Engineer: The target is a NimC/NimA family protein from Bacillota: MNKIVEALKKAGTFFIATEDGDQPRVRPFGAVLEYDGKPYLCTGNAKPCFAQMKANPKVEISATYPDHSWLRLTAKVEPIDSDDIRAAMLEEYPELKGMYHVGDGIFEVLEIKEASGGIYSFGAEPVIL

The starting minibinder is: SDRILASLEELLERAAAKLGRPPTPEEAADAFARAVIVLFFEDLPLGAFEETLALALEAARRSSSIREFVREGMRRFGELYGPELERRLARRR

Folding the sequences together gives this model.
Amino acid sequence: MNKIVEALKKAGTFFIATEDGDQPRVRPFGAVLEYDGKPYLCTGNAKPCFAQMKANPKVEISATYPDHSWLRLTAKVEPIDSDDIRAAMLEEYPELKGMYHVGDGIFEVLEIKEASGGIYSFGAEPVIL
Amino acid sequence: SDRILASLEELLERAAAKLGRPPTPEEAADAFARAVIVLFFEDLPLGAFEETLALALEAARRSSSIREFVREGMRRFGELYGPELERRLARRR
């Protein structure tokens, strides 16, 4: 399994920071998919985070784990126009079918690219991803 | 809506199948609150996850089936956040 996907699925809920001009923004995400060995996020294209990611693809991702370790990743996100990946995301997260479907002109998937970072803890060596 | 209710029922039934047992109220509430995050996150005020988790936990403790839980959880969620969601969706037209 892709290491980024594994780390994000282990967290369950993870926070993605974006840039809105000169204003940092952050919100929780809960969905991540491995497709053909690559990690994908999803959102609706009317959400402010999508416009922010389109304007500046640089993001930072953070999460905590029950053992009090924490994830920190710097990455870029790129929207990918693929109905196969949209369909795979909806099967992975059936709750998304309540709002989205393939071909609705709204549902977007984004590849996580150029990820750098790891899982950190007190008193142990970081796990570099 | 009926599509959201059906998708949440499917989510929880998949979770129960993977566990090999019914989820506990805490597990059901967590899954519900996470699904709300996936569906609505930027359409809700900050702190909505904690409030959704709390209302979902109470609904789960009172419910005897997945269907009953999802309906009650969404009813309580709509009472708290329905007006805000309608306002945000109207702004997007």

All structures and binding effects here come from computation, not experiment.

The first variant makes replacements A35F and L39P in binder helix 2. Both original residues touch target E95, and L39 also touches target M99. How does it fare?

Analyst: It ranks lower than the start, which remains our template, and has no reliable docked position. Proline may disrupt the helix, or phenylalanine may crowd the interface.

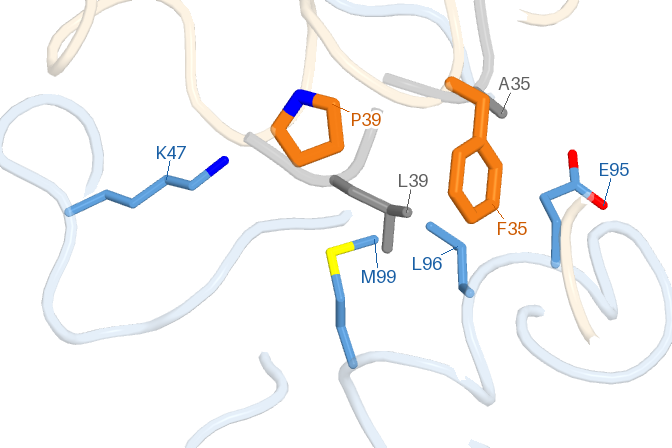
L39P and A35F near target K47, E95, L96 and M99, with old side chains gray, new ones orange and target residues blue. Each close-up shows one of several predicted models, with close polar atoms joined by dashes; some don't hold up in repeat predictions, and the text doesn't count them.

Engineer: What about E42D with F49Y? Binder E42 touches target R27, P48 and C49, forming a salt bridge to R27 and a hydrogen bond to C49's backbone. F49, in binder helix 3, has no stable contact.

Analyst: This variant is predicted to bind far more tightly and becomes the template. D42 keeps both polar links and trades target P48 for K47, while Y49 meets target T13. The shorter acid may fit more snugly, but either replacement could be responsible.

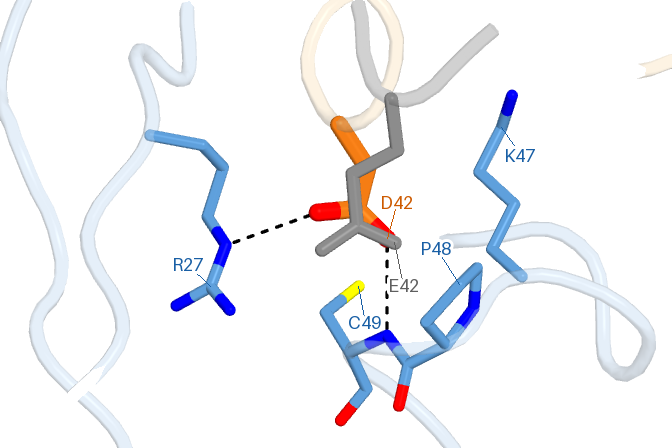
E42D beside target R27, K47, P48 and C49.

Engineer: And I4F with P45I? I4, in binder helix 1, rests on target G98 and M99; the binder's loop residue P45 grazes target P28.

Analyst: The pair is computed to be strongly unfavorable, with no dependable placement. The ring may be too bulky, or the loop may need proline's rigidity.

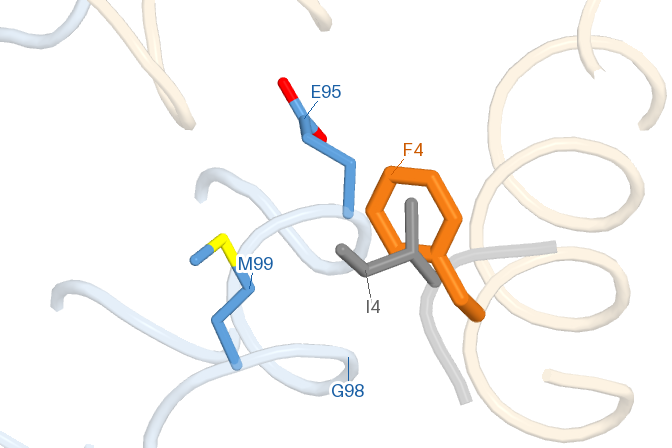
I4F near target E95, G98 and M99.

Engineer: Binder L11, in helix 1, lies against target E95. What does L11K do?

Analyst: It ranks far lower, and its docking is uncertain. Although lysine could pair with glutamate, this position probably needs leucine's nonpolar packing.

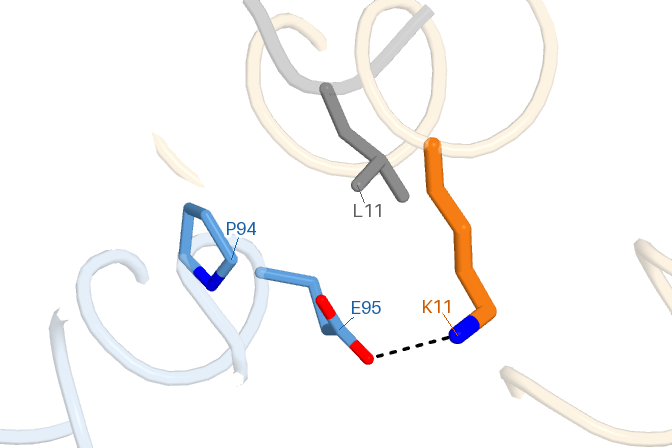
L11K beside target P94 and E95.

Engineer: How about L44M and L46G in the binder's loop? L44 brushes target P28, while L46 covers target F15, V26 and R27.

Analyst: A much weaker binder is expected, with no convincing bound arrangement. Glycine likely gives up the hydrophobic contact, though L44M may contribute.

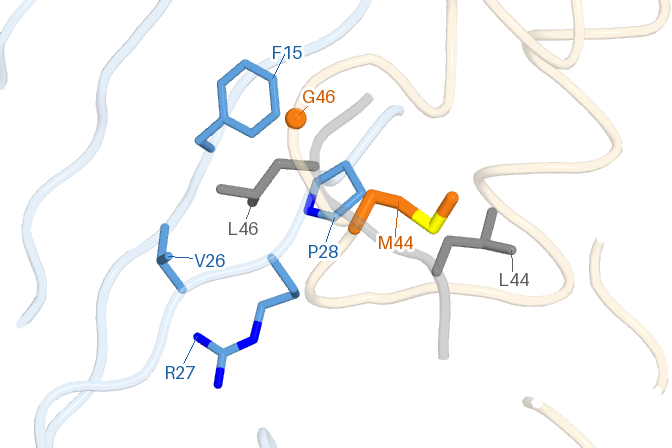
L46G and L44M overlaid on the template's pose, with target F15, V26, R27 and P28.

Engineer: Suppose that same leucine gets L46Y, alongside S7Y? In helix 1, binder S7 hydrogen-bonds to the backbone of target E95.

Analyst: The variant is predicted to bind far more weakly and cannot be placed reliably. Tyrosine may be too large for either site, especially where serine approaches the target backbone.

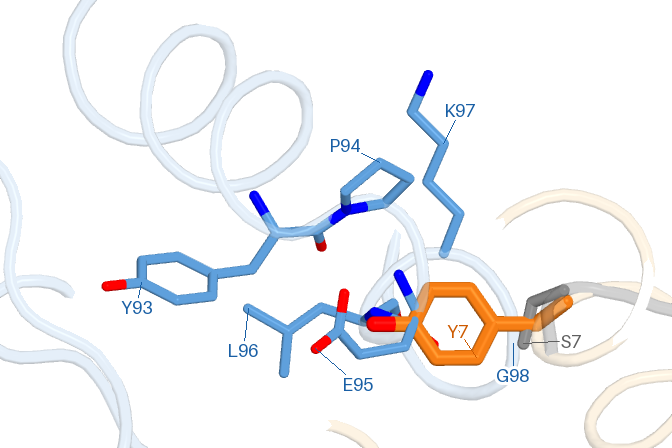
S7Y overlaid on the template's pose, with target Y93 through G98.

Engineer: What of R3L with R92M? Binder R3, in helix 1, touches target G98. R92, in helix 4, sits against the target's similarly charged K47.

Analyst: They rank far lower. L3 still touches G98, and M92 skims K47. Removing charge repulsion ought to help, so these contacts don't explain the drop.

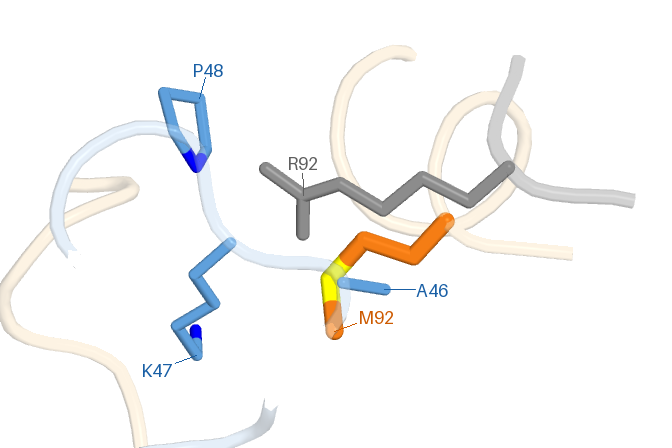
R92M near target A46, K47 and P48.

Engineer: And A35F paired with E13D? Binder A35 touches target E95, while E13, in helix 1, has no lasting target contact.

Analyst: That is computed to be highly unfavorable, leaving the docking unresolved. Both variants containing A35F lose ground, suggesting limited room there, although neither isolates it.

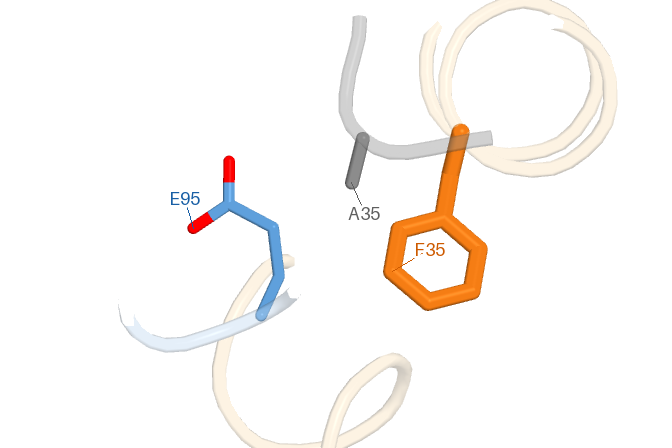
A35F beside target E95.

Engineer: What happens with F41G and R92N? F41, in binder helix 2, contacts target F29, T43 and K47, and binder R92 also adjoins K47.

Analyst: This is expected to be a stronger binder, and both replacements enter the template. G41 grazes target R27 and P28; N92 has no steady partner. Binder D42 exchanges its polar links to target R27 and C49 for hydrogen bonds with P28 and T43 and contact with F29. Removing the ring may let the helix resettle, or asparagine may relieve repulsion.

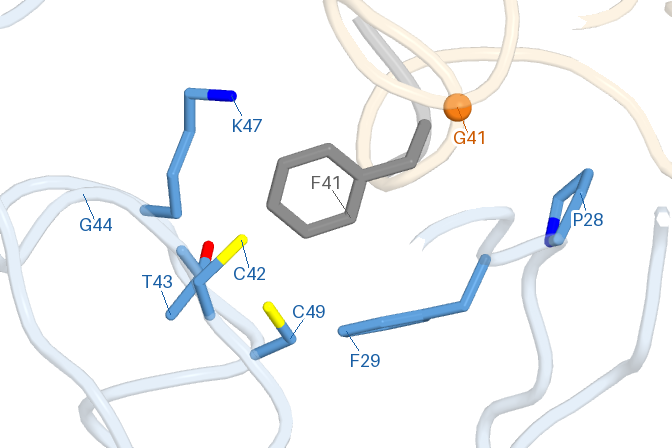
F41G among target P28, F29, T43, K47 and C49.

Engineer: Binder R88, in helix 4, has no consistent target contact. Does R88A matter?

Analyst: It ranks higher and is carried forward. A88 just reaches target M99. Binder S7 gains contact with target K97, and binder E10 salt-bridges K97 and touches target P94. Binder D42 returns to its earlier polar links. The benefit may be indirect, through a shift in seating.

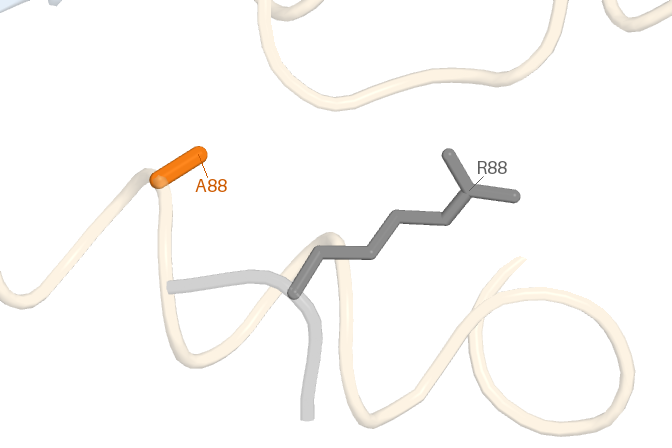
R88A, with the earlier binder overlaid on the new pose and no target residue close enough to draw.

Engineer: What about S7G with V36Q? Binder S7 bonds to target E95's backbone and touches K97; V36, in binder helix 2, has no regular partner.

Analyst: The ranking is essentially unchanged, so the template stays. G7 only brushes target P94 and E95, and Q36 makes no stable contact. Serine's hydrogen bond appears dispensable.

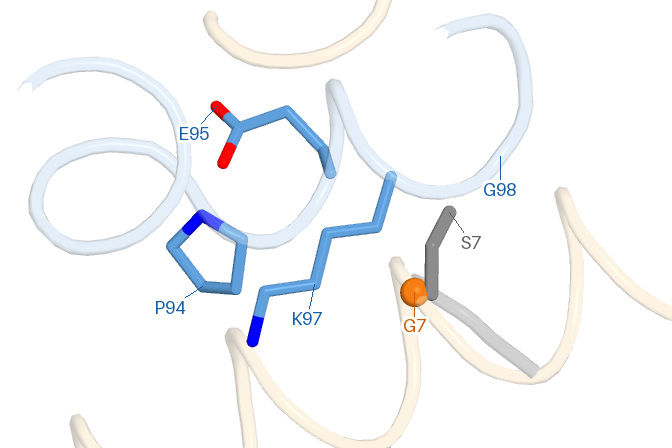
S7G near target P94, E95, K97 and G98.

Engineer: And L39F with D42E? Binder L39 packs against target E95, L96 and M99, its backbone bonding to K47. Binder D42 holds target R27 and C49.

Analyst: Binding is predicted to be much weaker. Those contacts persist and E42 adds target K47 and P48, but binder S7's hydrogen bond moves from target E95 to G98, and binder E10 leaves target P94. The larger side chains may displace helix 1.

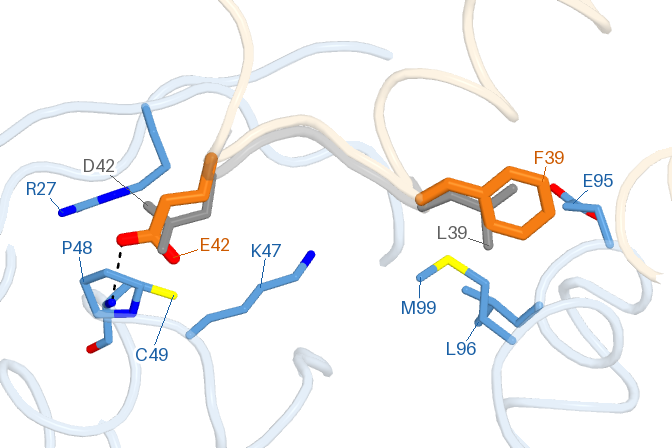
D42E and L39F with target R27, K47, P48, C49, E95, L96 and M99.

Engineer: The binder's loop residue L44 hardly reaches target P28. How does L44F alone do?

Analyst: It is computed to be very unfavorable. F44 finds no steady partner, and binder L46 loses target V26 and R27. The ring probably rearranges the loop, at a cost that a new salt bridge from binder D43 to target K47 cannot offset.

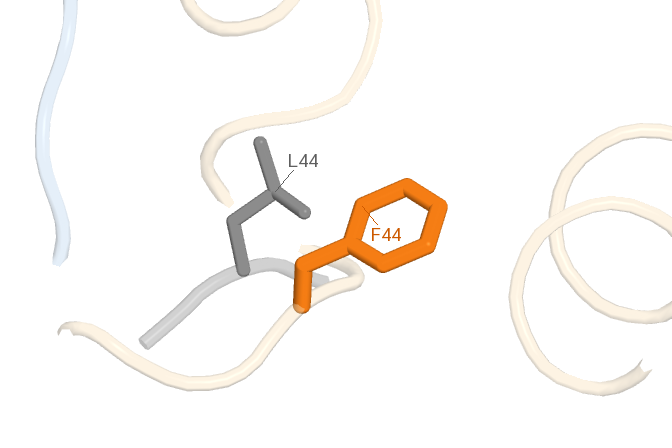
L44F, with no target residue near enough to show.

Engineer: What if L39F comes with R34E? Binder L39 sits on target E95, L96 and M99, and R34, also in helix 2, skims target K9 and G12.

Analyst: The variant ranks far lower, without a trustworthy docked structure. This again suggests phenylalanine fits poorly at 39, though the charge reversal could also matter.

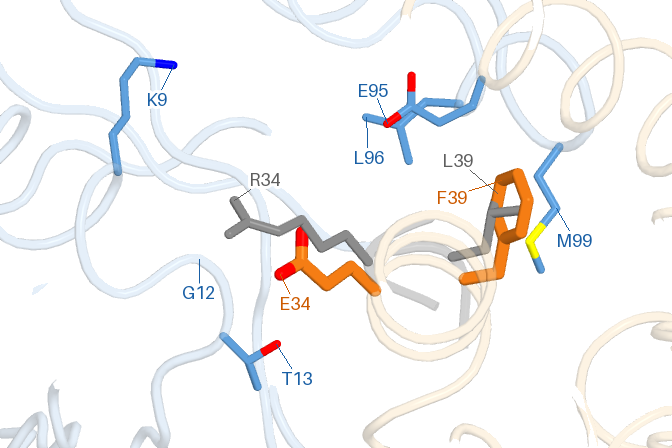
L39F and R34E with target K9, G12, T13, E95, L96 and M99.

Engineer: How about A33G with L46D? A33, in binder helix 2, lacks stable target contact; L46 lies on target F15, V26 and R27.

Analyst: This is expected to be a far weaker binder. Neither new residue holds the target, and binder L39 loses target E95. Aspartate probably suits the largely hydrophobic patch poorly despite R27, and glycine may loosen the helix.

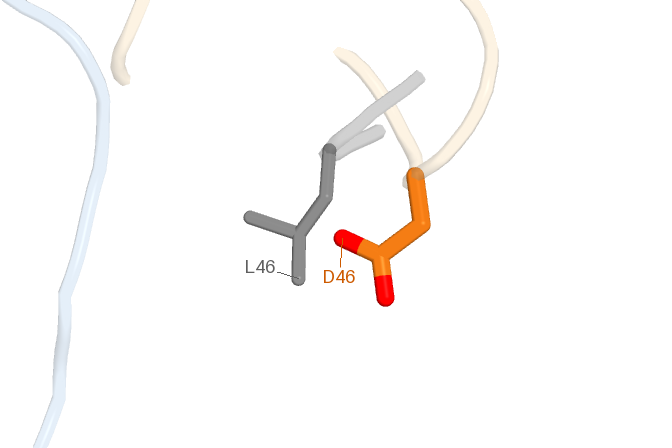
L46D, with the earlier binder overlaid on the new pose and no target residue within drawing range.

Engineer: And L8I with R91K? L8, in binder helix 1, grazes target E95; R91, in helix 4, spans target A46, K47 and P48.

Analyst: Together they are computed to be unfavorable. I8 still grazes E95, while K91 loses A46. Arginine's broader reach may matter, but the two effects aren't separated.

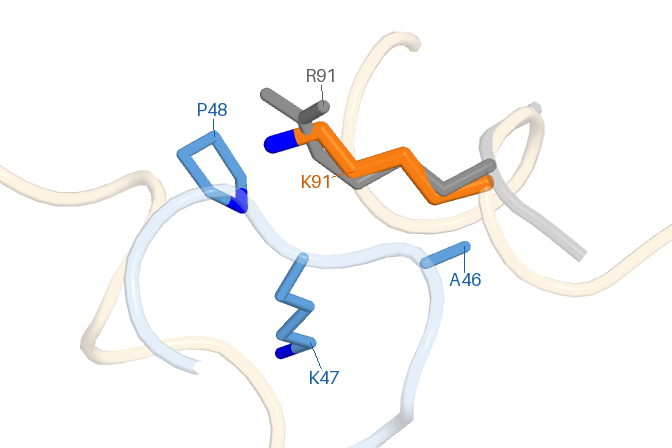
R91K beside target A46, K47 and P48.

Engineer: What does R34Q do, given binder R34's faint contact with target K9 and G12?

Analyst: Predicted binding stays about level, and the template is retained. Q34 packs against G12 and hydrogen-bonds to target T13, while binder S7 loses target K97. An added hydrogen bond need not bring a net gain.

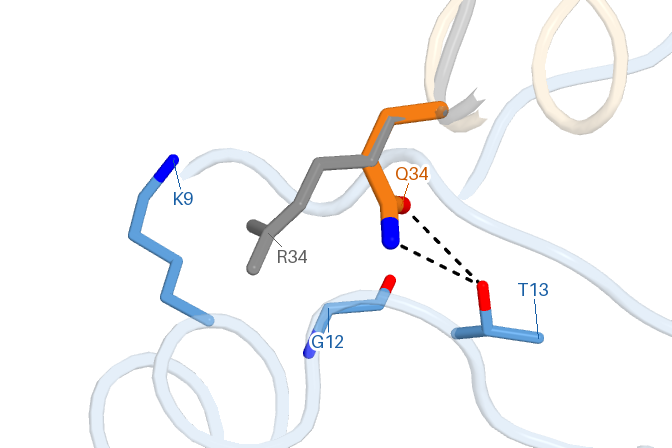
R34Q near target K9, G12 and T13.

Engineer: And R3S? Binder R3 bonds to target K97's backbone and touches G98.

Analyst: It ranks about the same and isn't adopted. S3 touches target G98 and bonds to that backbone instead, so one polar contact may substitute for another.

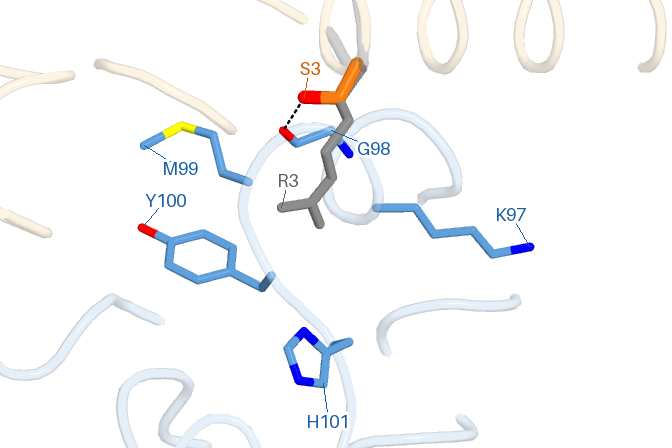
R3S alongside target K97 through H101.

Engineer: Which design ranks highest overall?

Analyst: The template carrying F41G, E42D, F49Y, R88A and R92N, which has a confidently modelled interface and is predicted to bind far more tightly than the start: SDRILASLEELLERAAAKLGRPPTPEEAADAFARAVIVLFGDDLPLGAYEETLALALEAARRSSSIREFVREGMRRFGELYGPELERALARNR

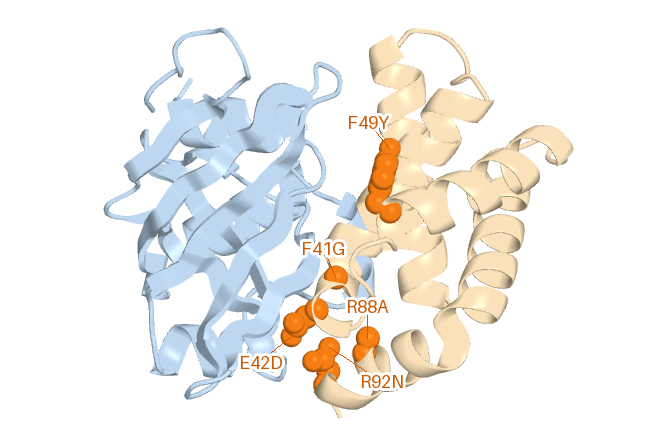
The final complex, with the target pale blue, the binder pale orange and side chains differing from the start as orange spheres.

Engineer: So what does this target want from a binder?

Analyst: The predictions favor nonpolar side chains of modest size along binder helix 2: A35, V38 and L39 against the target surface formed by E95, L96 and M99, and I37 against target P28 and F29. Position 42 supplies an acid for target R27 and the C49 backbone, apparently best as aspartate, though it never changes alone. Binder L46 covers target F15, V26 and R27, seemingly supported by L44.

On the flanks, binder L11 meets target P94 and E95, binder E10 and R14 pair with target K97 and E91 respectively, and binder R91 lies along target A46 to P48. Alanine is favored at 88, as are G41 and N92 together. Serine at 3, glycine at 7 and glutamine at 34 appear tolerated.

The predictions argue against lysine at 11 and phenylalanine at 44. With less certainty, because the evidence comes from paired replacements, they also disfavor aromatic rings at 4, 7, 35 and 39, proline within helix 2, and giving up leucine at 46.